# Substitutions in an antibody Fv against the RNA-binding protein KhpA

Target, KhpA from Acidobacteriota (possibly a single domain): MNFEAFVTDVLTPVLDHPEALRVEVKGEGRKMDVLIFAEPKDRGRIIGKGGRMISSLRTLAKAAGEKAGLNVSLELYDGDEPRER

Starting Fv: VH: EVQLQESGPSLVKPSQTLSLTCSVTGDSITSNRLSWIRKFPGNKLEYMGYIFSERYTYYHPSLKSRISITRDTSKNQYYLQLNSVTTEDTATYYCASVDGEVWGAGTTVTVSS VL: DIVLTQSPATLSVTPGDSVSLSCRASQSIGEVLHWYQQKSHESPRLLIKYAAQRLSGIPSRFSGSGSGTDFTLSINSVETEDFGMYFCQQTLQGPRTFGGGTKLEIK

Predicted structure:
């Protein structure tokens, strides 16, 4: 599964600033980390009420990863100064 | 099944650099994402920062000028370096997964002359 | 910085009592608040995430509620193993911050 494309497709319709969305995917062996960067004002929308949006994204990513033999984690960057690539 | 363990000196002199290691054992998604938290005397907790990968770190603004969080993936270890310490840096230091679900046992560091 | 204010600072109870611990945020954090327990000589243990989601393995006597600025951790029928410190934490906006803690102690 292309986790960058998957997360982007899910989040774009719900963000006020989808143009600021960036998804970084890093793999090491069986581990795969997905880090989401977004406009600070959009973080609450990515998390969702009761954390349901971000929890659902983690669950789907983990399930898809398990099918491919991967251990996937997903995290939203919550700092004030996004890093350059 | 994931375990985290801090190691390093228990005593550091003012103006020196505090260097701690977090060793990760077990197969875990947290081995690529790790945070450092400290607990001061008086039970105040401070989130010091985290590392997602070698390119992506977050540091508490008050520590940004003197903190470094790094990792060595070949050794499955993460490192905390805190420069120019003062007695106000005396605390118990923890490494933990970024989601807070797994914590090390903690290591107490005293900064004293 | 988002300041989390916990009250009371100390809560003295008898096992079997039901209690509520308060955490108040200096600005709205939605539901992005988490609760930890820390017993003497132990590391913090995550109990509740996102205001009300109890982690697997956490006894059902623990529950969380609230949104915006006011949050509550409830313990229905306190057991002797529950005594210790309780901390709230927000992760909506950096720096991630903790409350000052509530000490739950035996009366």
């Amino acid at each position: 599964m292309n986790f960058e494309a998957f997360v982007t497709d899910v989040l774009t319709p719900v963000l006020d600033h989808p143009e600021a969305l960036r998804v970084e995917v890093k793999g090491e062996g069986r581990k795969m980390d997905v880090l989401i960067f977004a406009e600070p004002k959009d973080r609450g929308r990515i998390i969702g009420k009761g954390g349901r949006m971000i929890s659902s994204l983690r669950t789907l990513a983990k399930a898809a990863g398990e099918k491919a033999g991967l251990n996937v984690s997903l995290e939203l960057y919550d700092g004030d100064e996004p890093r350059e690539r | 099944e994931v375990q985290l363990q801090e190691s390093g000196p228990s005593l550091v002199k003012p103006s020196q650099t505090l260097s701690l290691t977090c060793s990760v054992t077990g197969d875990s998604i947290t081995s690529n994402r790790l945070s450092w938290i400290r607990k001061f005397p008086g039970n105040k907790l401070e989130y010091m920062g985290y590392i997602f990968s070698e390119r992506y770190t977050y540091y508490h603004p008050s520590l940004k000028s003197r903190i470094s969080i790094t990792r060595d993936t070949s050794k499955n270890q993460y490192y905390l370096q805190l420069n120019s310490v003062t007695t106000e840096d005396t605390a118990t230091y923890y490494c933990a997964s970024v989601d807070g679900e797994v914590w090390g046992a903690g290591t107490t560091v005293t900064v004293s002359s | 910085d988002i300041v989390l204010t916990q009250s009371p600072a100390t809560l003295s109870v008898t096992p079997g009592d039901s209690v509520s611990l308060s955490c108040r945020a200096s600005q709205s954090i939605g539901e992005v608040l988490h609760w930890y327990q820390q017993k003497s000589h132990e590391s913090p243990r995550l109990l509740i995430k996102y205001a009300a989601q109890r982690l697997s393995g956490i006894p059902s006597r623990f529950s969380g509620s609230g949104s915006g600025t006011d949050f509550t951790l409830s313990i229905n029928s306190v057991e002797t193993e529950d005594f210790g410190m309780y901390f709230c934490q927000q992760t909506l906006q950096g720096p991630r911050t903790f409350g000052g803690g509530t000490k739950l102690e035996i009366k």

Binder residues are marked HC (heavy chain) or LC (light chain) and numbered sequentially along each chain; unmarked residues are the target's. At the start, the HC lies across strands bearing Asp33, Leu35 and Glu75 and a loop bearing Tyr77 and Asp78, while the LC covers Ile47, Gly50 and Gly51. All structures and changes in binding described here are computed, not measured.

1. HC Tyr56 hydrogen-bonds to Glu24 and touches Leu35 and Phe37, while LC Tyr50 covers Ile47, Gly50, Gly51 and Ile54. Does HC Y56H + LC Y50I retain less affinity than the starting design? Yes, it is predicted to retain far less. The mutant cannot be placed reliably on the target, so its contacts are unknown. The smaller side chains may cover these surfaces poorly.

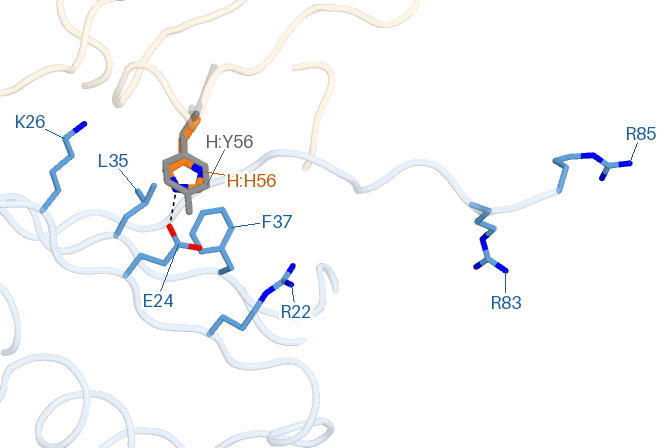
HC Y56H near Glu24, Leu35 and Phe37, with the old side chain gray, the new one orange and target residues blue. The close-ups each come from a single predicted structure, whose polar contacts are dashed; the text counts only contacts that most of the models share.

2. HC Ser31 hydrogen-bonds to Lys31, and HC Glu54 has no steady partner. Is HC S31L + E54S a good or bad idea for binding? A good one, as predicted affinity rises. HC Leu31 bonds to Lys31 through its backbone, and HC Ser54 meets Lys26 and hydrogen-bonds to Asp33. A small hydroxyl plausibly suits Asp33 better than another negative charge, though either substitution could contribute. Both are carried forward.

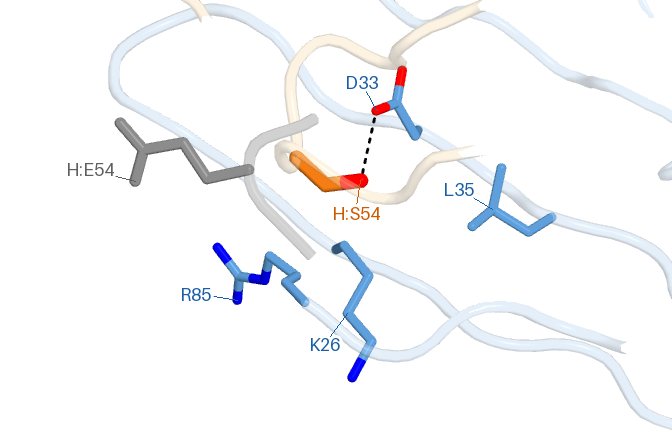
HC E54S near Lys26, Asp33 and Leu35, with the old binder laid onto the new pose.

3. HC Phe52 touches Asp33, Leu35, Glu75 and Tyr77, while HC Val98 makes no lasting contact. With HC F52L + V98K, is binding tightened or loosened? Tightened, according to the prediction. HC Leu52 still rests against Asp33 and Glu75, and HC Lys98 forms a salt bridge with Glu75. That pairing may outweigh the lysine's closeness to positive Arg58, but its share is not isolated. This becomes the best design so far.

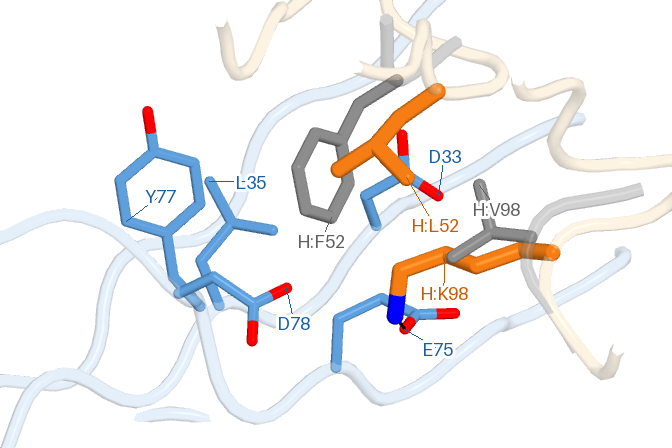
HC F52L + V98K near Asp33, Leu35, Glu75 and Tyr77.

4. HC Lys98 pairs with Glu75, and LC Val32 sits against Ile47. What is the expected effect of HC K98H + LC V32F? It is expected to diminish binding greatly, and no dependable complex emerges. Histidine is shorter than lysine and mostly uncharged, so it may fail to hold Glu75, while phenylalanine may crowd Ile47.

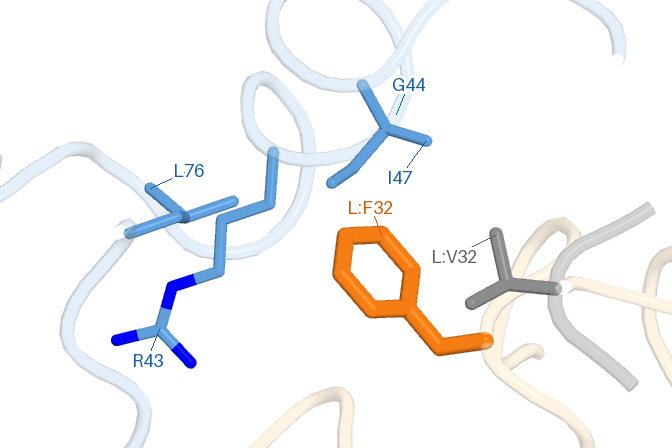
LC V32F near Arg43, Gly44 and Ile47.

5. HC Ser54 hydrogen-bonds to Asp33, and HC Tyr58 lies along Tyr77, Asp78 and Gly79. Does HC S54E + Y58V leave binding unchanged? No, predicted binding falls sharply. HC Glu54 only grazes Arg85, HC Val58 misses Asp78, and HC Leu52 leaves Asp33 and Glu75. Restoring the glutamate probably spoils the fit at Asp33, and losing the ring may add to the cost.

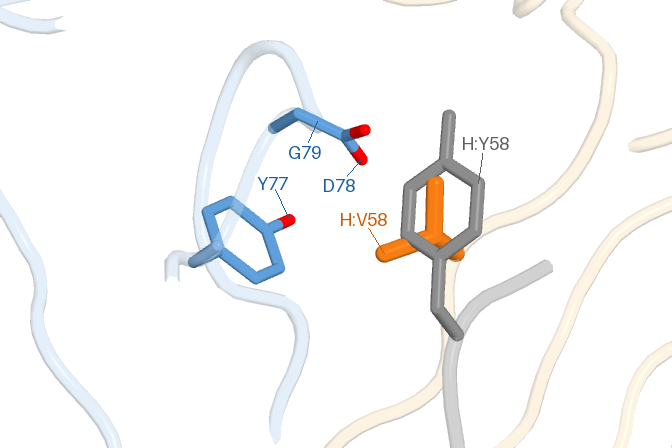
HC Y58V near Tyr77, Asp78 and Gly79.

6. HC Tyr50 hydrogen-bonds to the side chain and backbone of Asp78, while LC Tyr50 covers Ile47, Gly50 and Gly51. Does HC Y50G + LC Y50V retain less affinity than the best design so far? Yes, far less in the prediction, which gives no trustworthy arrangement of the complex. Removing both rings probably strips support from separate parts of the site at once.

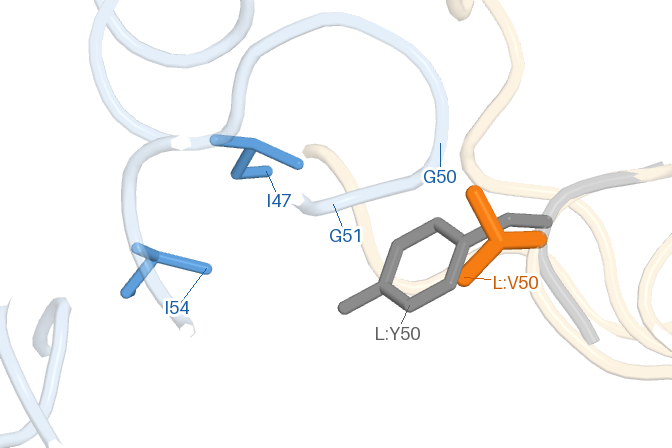
LC Y50V near Ile47, Gly50 and Gly51, with the mutant laid onto the earlier design's pose.

7. HC Tyr56 touches Leu35, and HC Tyr58 follows the loop from Tyr77 to Gly79. Is HC Y56S + Y58E a good or bad idea? A bad one, as predicted binding drops. The binder shifts, HC Ser56 has no steady partner, and HC Glu58 hydrogen-bonds to Tyr77 but leaves the rest of the loop. That bond apparently cannot replace the lost aromatic surface.

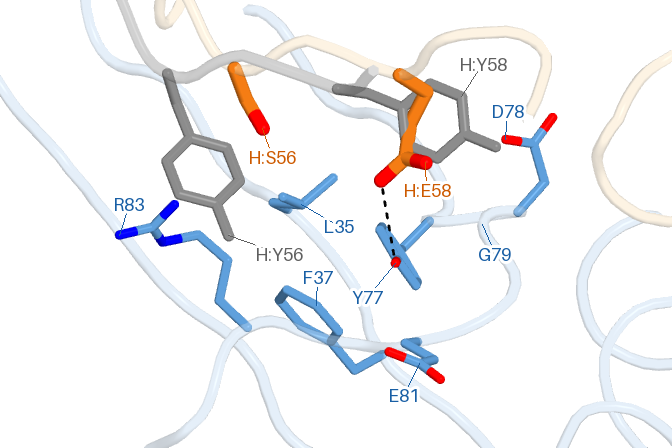
HC Y56S + Y58E near Leu35, Tyr77, Asp78 and Gly79.

8. HC Leu31 now only brushes Lys31. With HC L31N, is binding tightened or loosened? Loosened, by the look of the prediction. HC Asn31 grazes Ser73, while HC Tyr50 loses a hydrogen bond to Asp78 and HC Leu52 leaves Asp33. Leucine is favored here, although its own slight contact does not explain why.

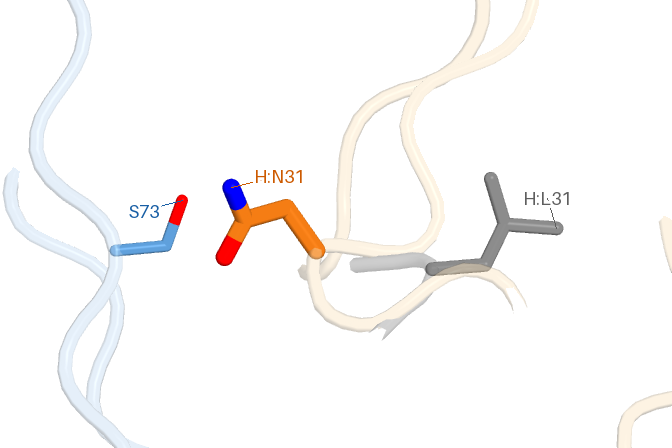
HC L31N near Ser73.

9. HC Ser53 touches Lys31 and bonds through its backbone to Asp33, while HC Tyr56 meets Leu35. What is the expected effect of HC S53G + Y56E? It is expected to diminish binding. HC Gly53 hardly reaches Lys31 or Asp33, HC Glu56 touches Leu35 and Tyr77, and HC Asp99 gains a salt bridge with Arg58. Glycine may loosen the binder's loop, and a carboxylate is probably a poor neighbor for Leu35.

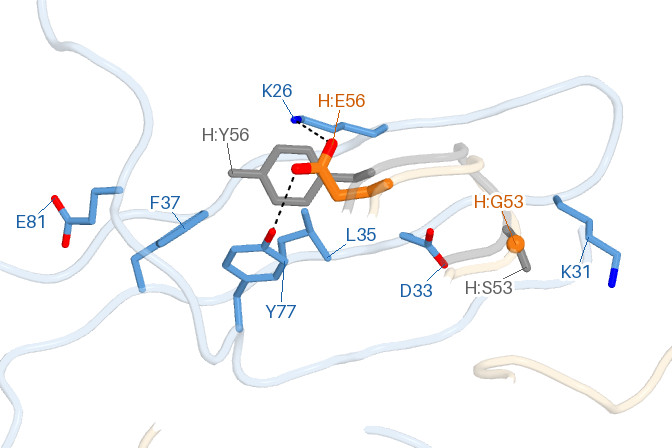
HC S53G + Y56E near Lys31, Asp33, Leu35 and Tyr77.

10. HC Ser54 sits against Lys26 and bonds to Asp33, and HC Tyr56 touches Leu35. Does HC S54H + Y56Q leave binding unchanged? No, computed binding goes down steeply. Yet HC His54 hydrogen-bonds to Asp33 and the backbones of Lys26 and Glu28, and HC Gln56 bonds to Lys26. These gains do not explain the result; leaving Leu35 uncovered and drawing HC Leu52 off Asp33 may matter more.

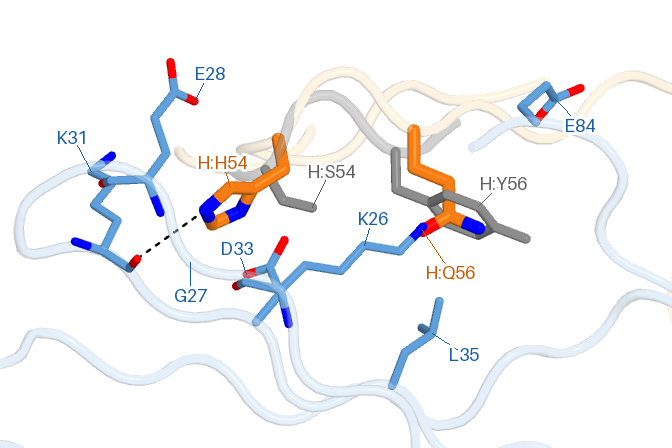
HC S54H + Y56Q near Lys26, Glu28, Asp33 and Leu35.

11. HC Ser53 rests against Lys31, with its backbone bonded to Asp33. Does HC S53Q retain less affinity than the best design so far? No, it is predicted to hold more. HC Gln53 keeps those contacts and hydrogen-bonds to the backbones of Met32 and Asn71, while HC Arg71 gains a salt bridge with Glu28. The longer amide side chain seems to reach strand backbone that serine cannot. The substitution is carried forward.

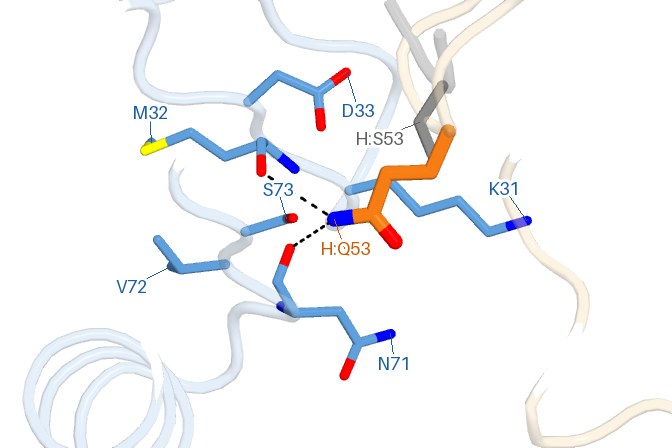
HC S53Q near Lys31, Met32, Asp33 and Asn71.

12. HC Leu52 lies against Asp33 and Glu75, and HC Lys98 pairs with Glu75. Is HC L52Y + K98L a good or bad idea? A bad one, with a large predicted drop. The binder moves, HC Tyr52 meets Leu35 instead, HC Leu98 finds no partner, and HC Tyr50 loses part of its hold on Asp78. Losing the charge probably hurts, and the bulkier ring may contribute to the shift.

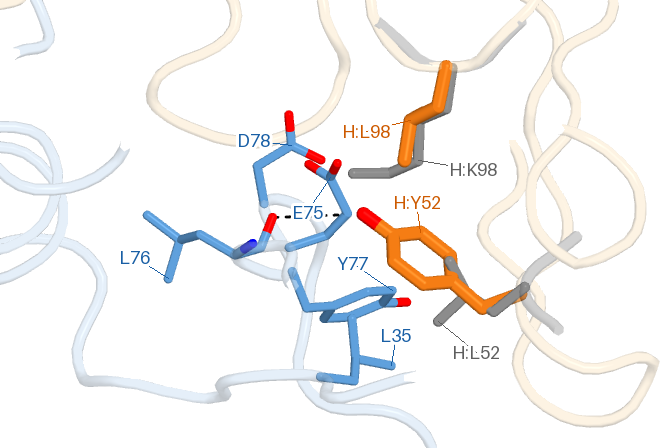
HC L52Y + K98L near Leu35, Glu75 and Asp78, with the old binder laid onto the new pose.

13. HC Tyr56 now touches Lys26, Leu35 and Tyr77, while LC Gly94 skims Asp78. With HC Y56F + LC G94K, is binding tightened or loosened? Much loosened, in the prediction. HC Phe56 keeps the same neighbors, and LC Lys94 touches Asp78 without forming a salt bridge. Elsewhere, HC Lys98 loses its bridge to Glu75 and HC Tyr58 leaves Tyr77. Those losses may account for the drop, but which substitution causes them is unclear.

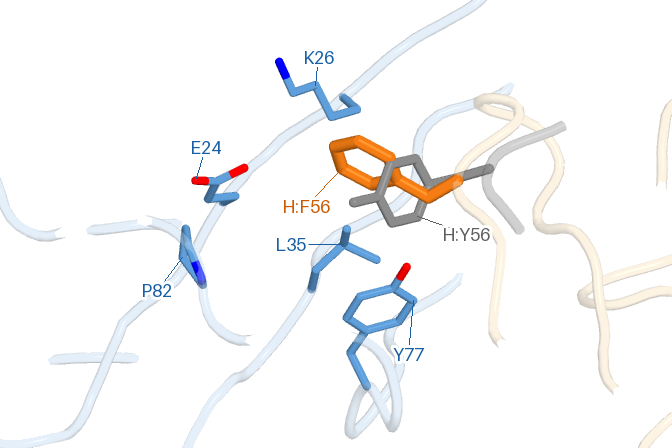
HC Y56F near Lys26, Leu35 and Tyr77.

14. HC Arg33 pairs with Glu75 but lies close to Arg58, and LC Val32 touches Ile47. What is the expected effect of HC R33S + LC V32A? It is expected to weaken binding. HC Ser33 has no steady contact, LC Ala32 scarcely reaches Ile47, and HC Tyr50 loses its hydrogen bonds to Asp78. Any relief of repulsion from Arg58 seems too small to offset these losses.

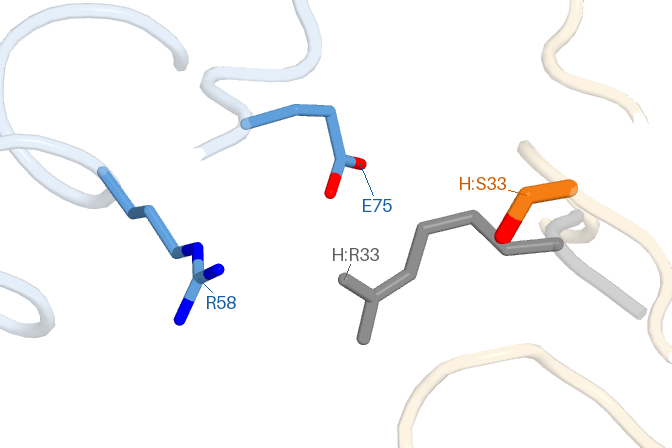
HC R33S near Arg58 and Glu75.

15. HC Tyr50 hydrogen-bonds to Asp78, while LC Leu92 rests against Arg43 and bonds to it through its backbone. Does HC Y50E + LC L92E leave binding unchanged? No, predicted binding goes far down. HC Glu50 merely brushes Tyr77, and LC Glu92 keeps only the backbone bond, with no salt bridge to Arg43. Asp78 probably repels a carboxylate put in place of its tyrosine partner.

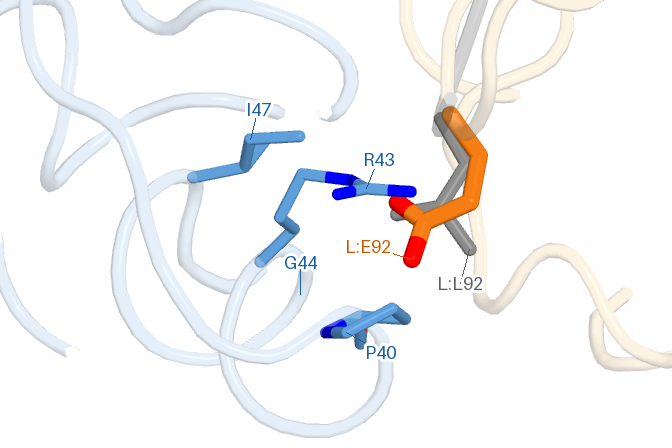
LC L92E near Pro40, Arg43 and Ile47.

16. HC Tyr50 holds Asp78, and HC Leu52 touches Asp33 and Glu75. Does HC Y50N + L52R retain less affinity than the best design so far? Yes, it is predicted to retain much less. HC Asn50 still hydrogen-bonds to the Asp78 side chain but no longer lies against it. HC Arg52 pairs with Asp33 and bonds to Ser73, while HC Lys98 loses Glu75 and HC Gln53 loses Asp33. The arginine may displace existing partners of these acids.

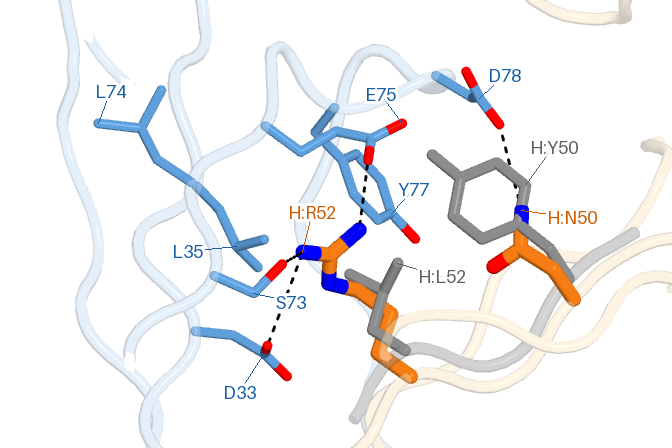
HC Y50N + L52R near Asp33, Ser73, Glu75 and Asp78.

17. HC Arg33 pairs with Glu75, and HC Ser54 nestles against Lys26 and Gly27 while bonding to Asp33. Is HC R33Y + S54Q a good or bad idea? A bad one, as predicted binding drops heavily. The binder shifts, and HC Tyr33 and HC Gln54 still touch Glu75 and Asp33, respectively, but without the salt bridge or hydrogen bonds. Simple contact seems a poor substitute for polar pairing with these acids.

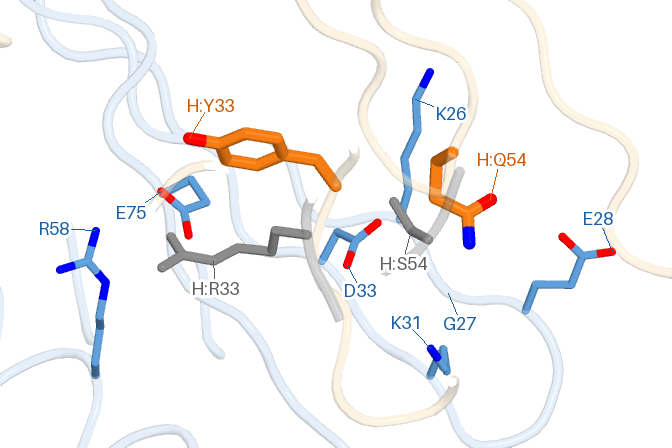
HC R33Y + S54Q near Lys26, Gly27, Asp33 and Glu75.

The best design overall is mutant 11, which carries HC S31L + F52L + S53Q + E54S + V98K. It is predicted to bind far better than the starting Fv, with a confidently modelled interface.

Final Fv: VH: EVQLQESGPSLVKPSQTLSLTCSVTGDSITLNRLSWIRKFPGNKLEYMGYILQSRYTYYHPSLKSRISITRDTSKNQYYLQLNSVTTEDTATYYCASKDGEVWGAGTTVTVSS VL: DIVLTQSPATLSVTPGDSVSLSCRASQSIGEVLHWYQQKSHESPRLLIKYAAQRLSGIPSRFSGSGSGTDFTLSINSVETEDFGMYFCQQTLQGPRTFGGGTKLEIK

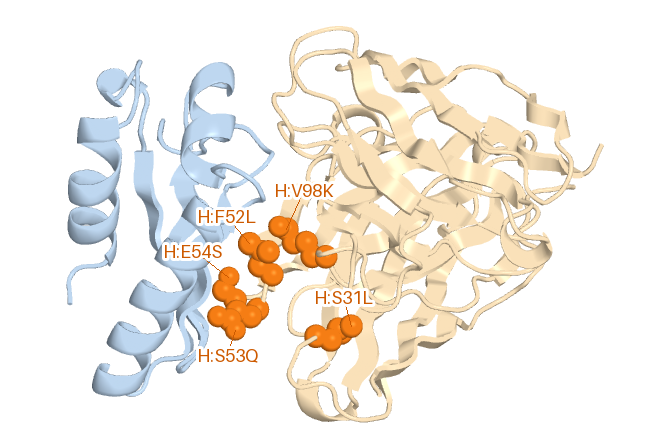
The final complex, with the target pale blue, the binder pale orange and side chains that differ from the start as orange spheres.

The predictions favor a binder that gives each of the target's central acids a suitable partner. Glu75 takes long positive side chains at HC 33 and HC 98. Asp78 takes tyrosine at HC 50, alongside a salt bridge from LC Arg96. Around Asp33, the favored arrangement is leucine at HC 52, a glutamine at HC 53 that reaches the strand backbone, and a small serine at HC 54. Leucine is also preferred to asparagine at HC 31.

Around this core, the predictions favor keeping tyrosines at HC 56 and HC 58 over Leu35 and the Tyr77 loop, and LC Tyr50 and LC Val32 over Ile47. They disfavor negative charge beside Asp33 or Asp78, larger residues at HC 54, stripping away aromatic rings, and new polar contacts that cost established ones. Most of these preferences come from paired substitutions; only HC 31 and HC 53 are tested alone.